# A nanobody against a DUF4333 domain from Parafrankia

The binder covered a helix and neighboring strands of the DUF4333 domain-containing protein from Parafrankia, a surface mixing charged and nonpolar side chains. All structures and outcomes here were computed, and none came from an assay.

Target: MASVSACSGSVSIGGPDAVAEPELEQRVATALAEQMNQPVPNIDCPGNLAAEVDASIQCVLSVTGDTTRYPVDVRVTSVNGDDDVRFSAQVGTTPLPTDG

Starting nanobody: QVQLVESGGGLVQAGGSLRLSCAASGSISSFSDMGWYRQAPGKQRELVAVILRSGLTIYADSVEGRSTISSDNAKNTVYLQLSSLKPEDTAVYYCNADKILNPGPLEFRNYWGQGTQVTVSS

Numbering is sequential along each chain. Each candidate was compared with the parent sequence, the best design so far, and its edits were dropped unless noted.

## 1. Position 104

The edit was glycine 104 to leucine, in CDR3, where glycine grazed the target's Gln35. In this variant, the predicted interaction was weakened. No reliable pose emerged, perhaps because the loop needed glycine's flexibility.

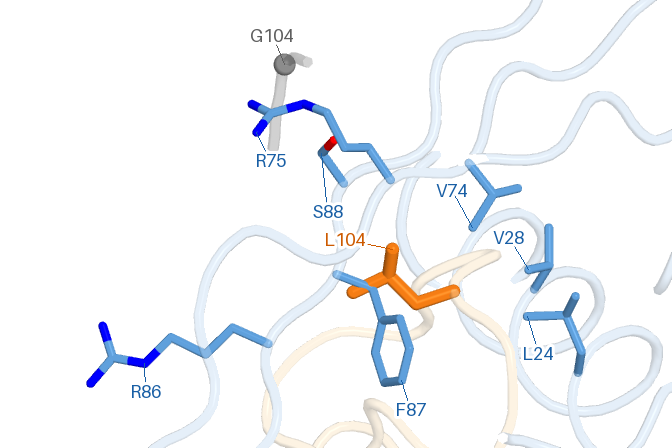
Glycine 104 (gray) to leucine (orange), overlaid on the parent's pose, with target residues including Val28 and Phe87 (blue). These views use one predicted model apiece and draw its polar contacts as dashes; the description keeps to bonds found in a majority of the models.

## 2. Position 106

The edit was leucine 106 to arginine. This CDR3 leucine rested against the target's Ala31, Leu32, Gln35 and Ala89, pairing backbones with Ala89. After the edit, the binder was predicted to bind more loosely. Its placement became uncertain; a charge probably suited this largely nonpolar site poorly.

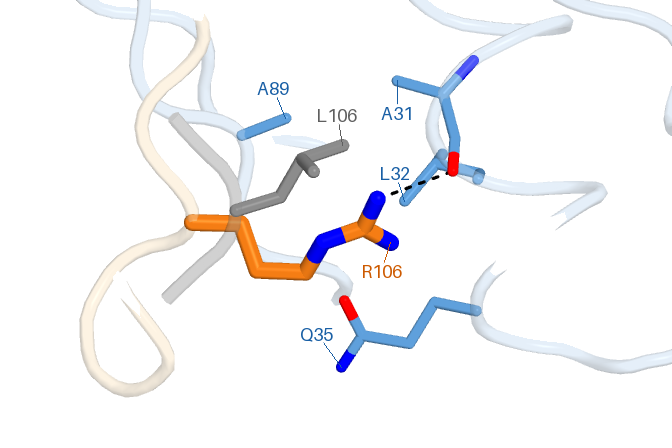
Leucine 106 to arginine, with target Ala31, Leu32, Gln35 and Ala89.

## 3. Position 58

The edit was isoleucine 58 to tyrosine, in CDR2, where isoleucine contacted the target's Val40. With tyrosine, predicted binding weakened. No dependable complex formed, and the ring may have been too bulky.

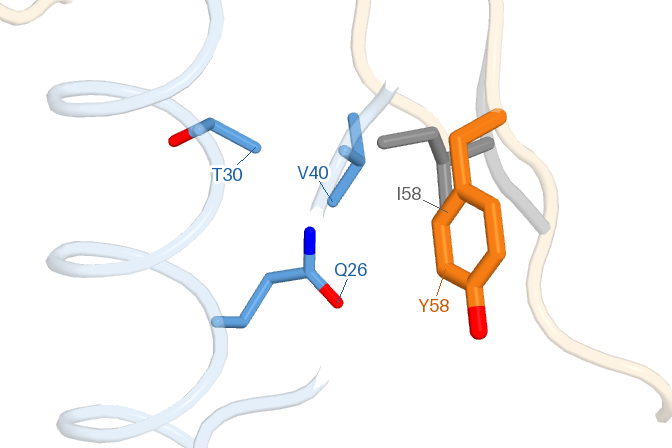
Isoleucine 58 to tyrosine, with target Gln26, Thr30 and Val40.

## 4. Position 54

The edit was serine 54 to tryptophan. This CDR2 serine just brushed the target's Glu34. In the tryptophan variant, the modelled interaction was weakened. The pose was unresolved, possibly through crowding beside the helix.

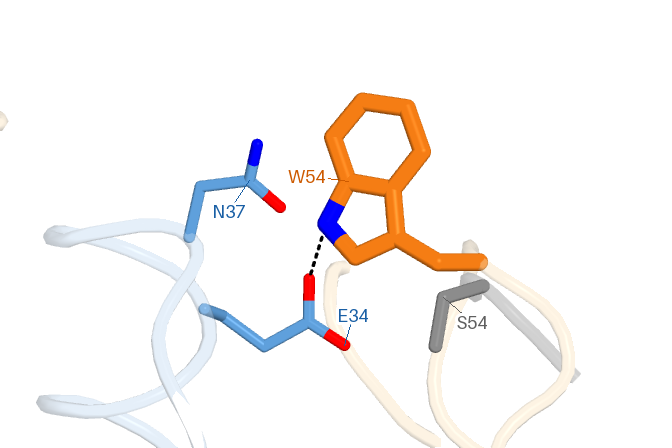
Serine 54 to tryptophan, with target Glu34 and Asn37.

## 5. Position 110

The edit was asparagine 110 to serine, in CDR3, where the backbone hydrogen-bonded to that of the target's Val85. After the edit, the binder was expected to bind much more tightly. Serine instead hydrogen-bonded to the target's Arg27, and binder Phe108 gained contact with target Val28. The smaller residue may have let the loop settle against the helix. This became the parent sequence.

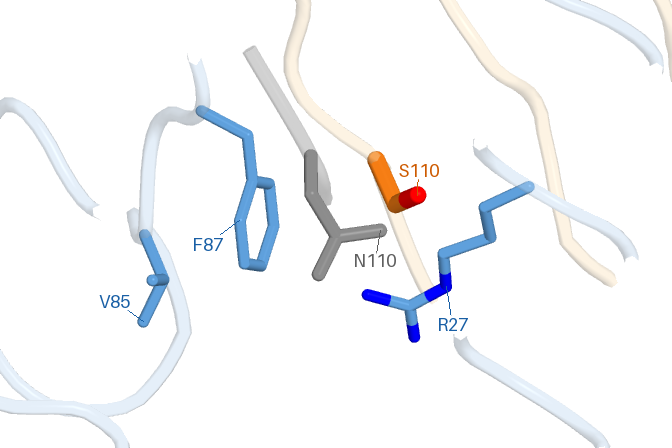
Asparagine 110 to serine, with target Arg27, Val85 and Phe87.

## 6. Positions 52, 58 and 103

The edits were leucine 52 to arginine, isoleucine 58 to tyrosine and proline 103 to lysine. On the target, the leucine (CDR2) skimmed Thr30 and Val40, the isoleucine contacted Val40, and the proline (CDR3) made a backbone hydrogen bond to Gln35. With these edits, predicted binding weakened.

Arginine hydrogen-bonded to the target's Gln26 and Thr30, and lysine kept the backbone bond, but tyrosine found no stable partner. Tyrosine was a plausible cause, having also weakened predicted binding alone.

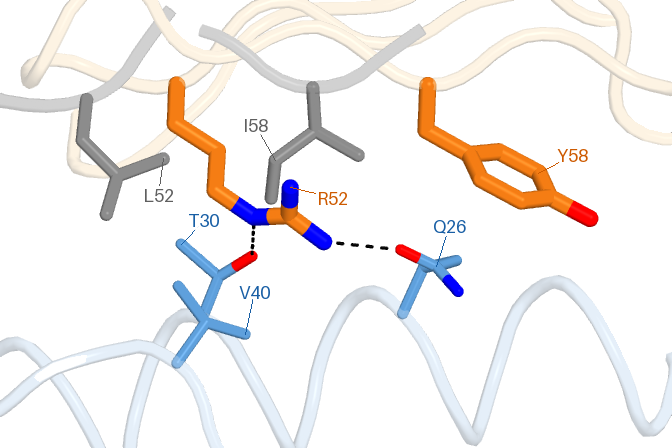
Leucine 52 to arginine and isoleucine 58 to tyrosine, with target Gln26, Thr30 and Val40.

## 7. Positions 103, 107 and 108

The CDR3 edits were proline 103 to tyrosine, glutamate 107 to phenylalanine and phenylalanine 108 to serine. On the target, the proline's backbone bonded to Gln35, the glutamate bonded to Thr77, and the phenylalanine lay against Arg27, Val28, Ala31 and Phe87. In this variant, the predicted interaction was greatly weakened. No credible pose remained. Losing the ring's packing could have contributed, though no edit was isolated.

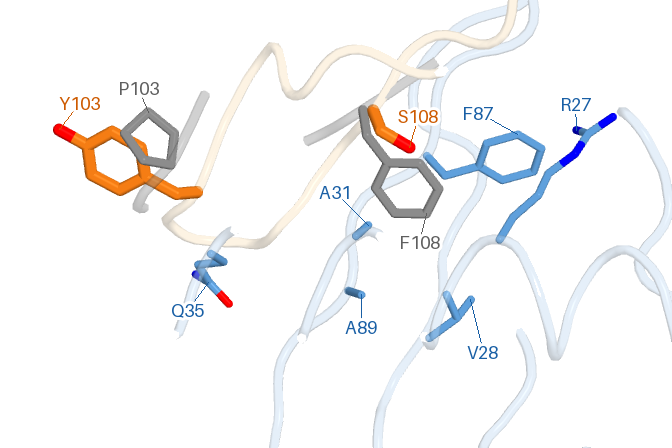
Phenylalanine 108 to serine and proline 103 to tyrosine, overlaid on the parent's pose, with target Val28, Gln35 and Phe87.

## 8. Positions 32, 106 and 109

The edits were serine 32 to tryptophan, leucine 106 to serine and arginine 109 to lysine. On the target, the serine (CDR1) touched Glu34, the leucine occupied its site by Leu32, and the arginine (CDR3) salt-bridged Asp84. After these edits, the binder was predicted to bind far more loosely. It could not be placed reliably; lost leucine packing was one possible cause.

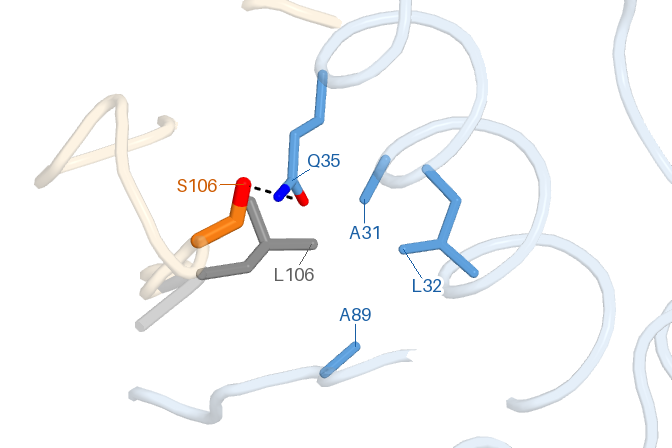
Leucine 106 to serine, with target Ala31, Leu32, Gln35 and Ala89.

## 9. Position 109

The edit was arginine 109 to tryptophan. The arginine paired with the target's Asp84 but also lay against its like-charged Arg86. With tryptophan, predicted binding weakened sharply. The pose became uncertain, suggesting that the salt bridge outweighed any repulsion, or that the ring fitted poorly.

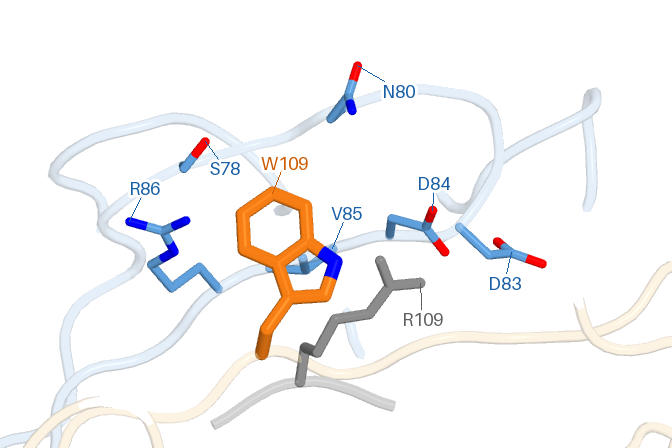
Arginine 109 to tryptophan, with target Asp83, Asp84 and Arg86.

## 10. Positions 33, 100 and 103

The edits were aspartate 33 to glutamate (CDR1), isoleucine 100 to proline and proline 103 to threonine (both CDR3). The old residues contacted the target's Thr30, Glu34 and Gln35, respectively. In this variant, the modelled interaction was much weakened. No trustworthy pose emerged; moving a rigid proline may have reshaped CDR3, but the edits could not be separated.

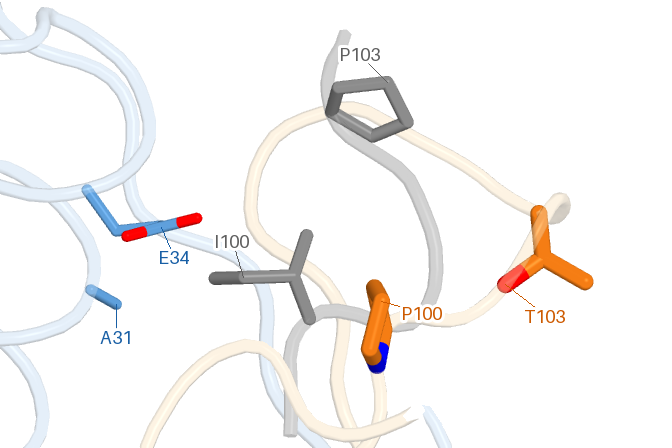
Isoleucine 100 to proline and proline 103 to threonine, with target Ala31 and Glu34.

## 11. Position 107

The edit was glutamate 107 to aspartate, shortening a side chain that hydrogen-bonded to the target's Thr77. After the edit, the binder was expected to bind far more loosely. Aspartate instead salt-bridged the target's Arg86, and CDR3 gained contacts with target Gln35 and Gln90. Reaching Thr77 may have mattered, but the contacts did not explain so large a loss.

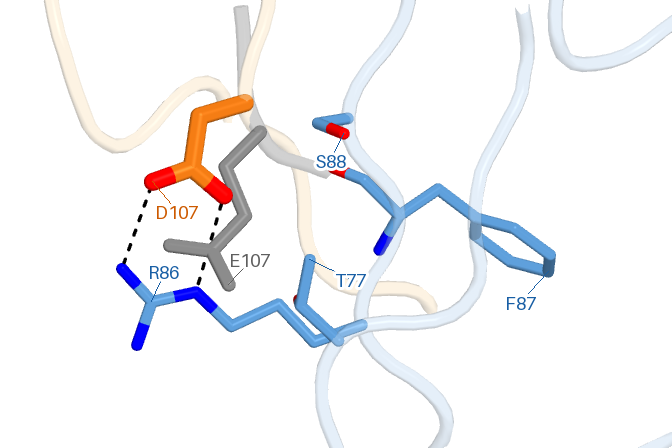
Glutamate 107 to aspartate, with target Thr77 and Arg86.

## 12. Position 98

The edit was aspartate 98 to glutamate, in CDR3, where aspartate only grazed the target's Arg27 and Thr30. With glutamate, predicted binding improved greatly. The extra methylene apparently provided the reach to lie against Arg27 and form a salt bridge, while binder Leu52 settled onto target Thr30. This became the parent sequence.

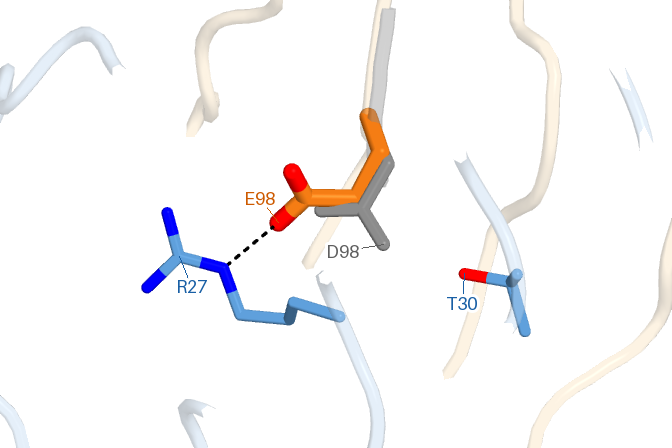
Aspartate 98 to glutamate, with target Arg27 and Thr30.

## 13. Position 53

The edit was arginine 53 to lysine, in CDR2, where arginine salt-bridged the target's Glu34. In the lysine variant, the predicted interaction was weakened. Lysine scarcely reached Glu34, suggesting that arginine's length and broad guanidinium group mattered beyond charge.

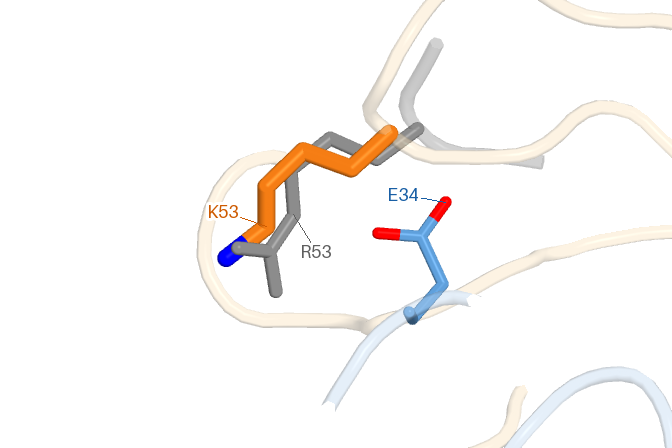
Arginine 53 to lysine, with target Glu34.

## 14. Position 108

The edit was phenylalanine 108 to isoleucine. The ring spanned the target's Arg27, Val28, Ala31 and Phe87. After the edit, the binder was predicted to bind much more loosely. Isoleucine retained Ala31 and Phe87, including backbone pairing with the latter, but lost Arg27 and Val28. It probably underfilled the space between helix and strand.

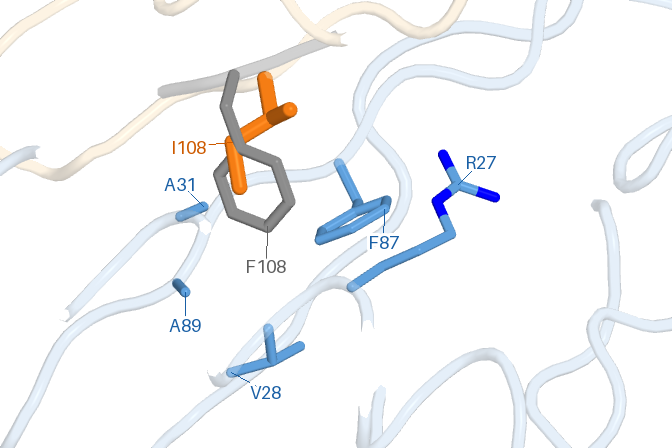
Phenylalanine 108 to isoleucine, with target Arg27, Val28, Ala31 and Phe87.

## 15. Position 100

The edit was isoleucine 100 to valine, trimming a residue that leaned on the target's Glu34. With valine, predicted binding weakened greatly. Valine contacted the target's Gln35 instead, and binder Pro103 lost its backbone bond to that residue. Removing one carbon may have shifted the loop.

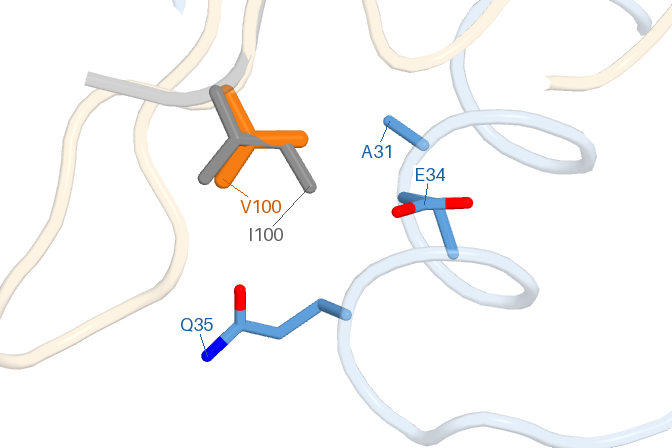
Isoleucine 100 to valine, with target Ala31, Glu34 and Gln35.

## 16. Positions 32, 106 and 110

The edits were serine 32 to arginine, leucine 106 to tryptophan and serine 110 to isoleucine. On the target, the old residues respectively touched Glu34, packed by Leu32 and hydrogen-bonded to Arg27. In this variant, the predicted interaction was severely weakened. No convincing pose survived. Every replacement was larger, so crowding was plausible at any of these sites.

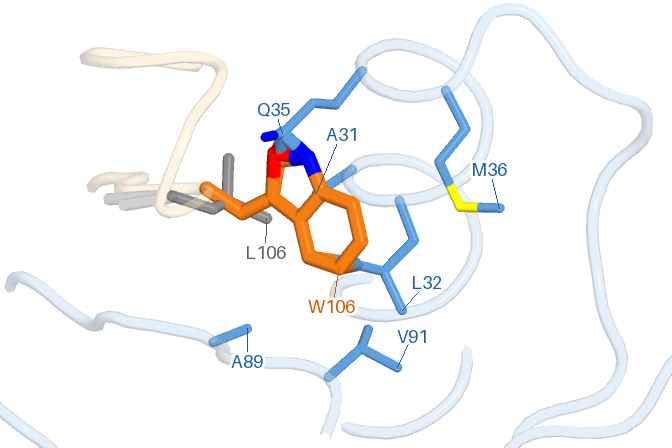
Leucine 106 to tryptophan, with target Ala31, Leu32, Gln35 and Ala89.

## 17. Positions 33, 56 and 96

The edits were aspartate 33 to alanine, leucine 56 to tyrosine and asparagine 96 to aspartate. Asp33 hydrogen-bonded to the target's Thr30, Leu56 (CDR2) brushed its Val40, and Asn96 (CDR3) had no lasting contact. After these edits, the binder was predicted to bind more tightly.

Alanine still touched Thr30, tyrosine packed against Val40, and Asp96 took over the salt bridge to target Arg27 from binder Glu98. Framework Tyr37 also gained a hydrogen bond to target Gln26. This comparison could not apportion the credit. All three edits entered the parent sequence.

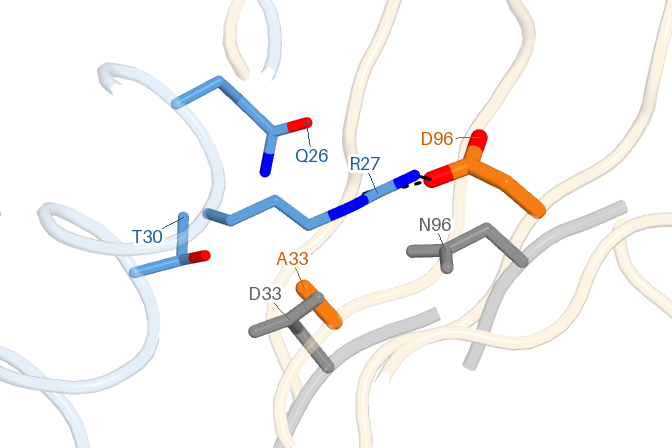
Aspartate 33 to alanine and asparagine 96 to aspartate, with target Gln26, Arg27 and Thr30.

## 18. Position 96

The edit was aspartate 96 to asparagine, removing the charge paired with the target's Arg27. With this reversal, predicted binding weakened. Asparagine made no lasting contact, and binder Glu98 resumed the salt bridge but lost a hydrogen bond to target Thr30. Asp96 therefore appeared to contribute, perhaps partly by freeing Glu98 for that bond.

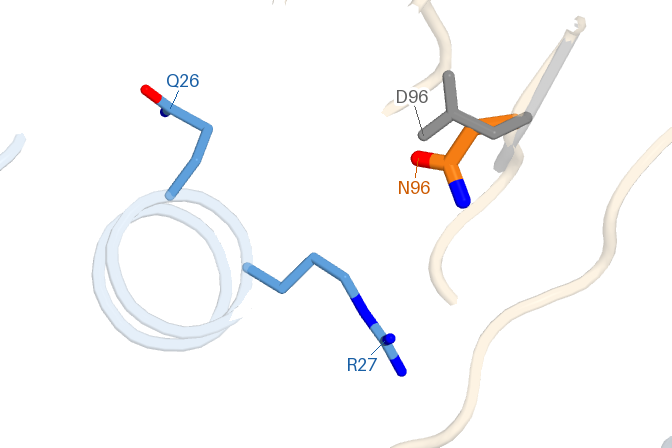
Aspartate 96 to asparagine, with target Gln26 and Arg27.

## What the predictions favored

Candidate 17 was the best design, with a confidently modelled interface and far stronger predicted binding than the start. It carried Ala33, Tyr56, Asp96, Glu98 and Ser110.

Final sequence: QVQLVESGGGLVQAGGSLRLSCAASGSISSFSAMGWYRQAPGKQRELVAVILRSGYTIYADSVEGRSTISSDNAKNTVYLQLSSLKPEDTAVYYCDAEKILNPGPLEFRSYWGQGTQVTVSS

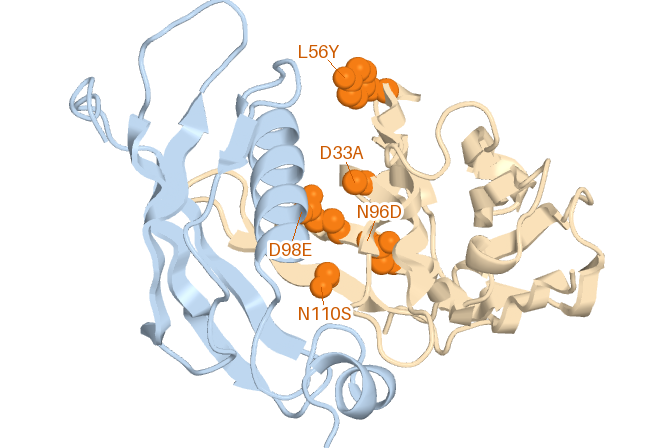
The final complex, with the target pale blue, the binder pale orange and the changed side chains as orange spheres.

CDR3 carried much of the interface. The predictions favored binder Leu106 and aromatic Phe108 between the target's helix and strand, with their backbones paired to its Ala89 and Phe87. Around the target's Arg27, they favored acids at binder positions 96 and 98 and a small serine at 110. Long side chains suited the other sites: binder Arg53 and Ile100 at target Glu34, Glu107 at target Thr77, and Arg109 at target Asp84.

The edits to avoid, by these predictions, were added bulk at binder positions 54, 58 and 104, arginine at 106, tryptophan at 109, and shortening at 53, 100, 107 or 108, even when charge or nonpolar character was conserved.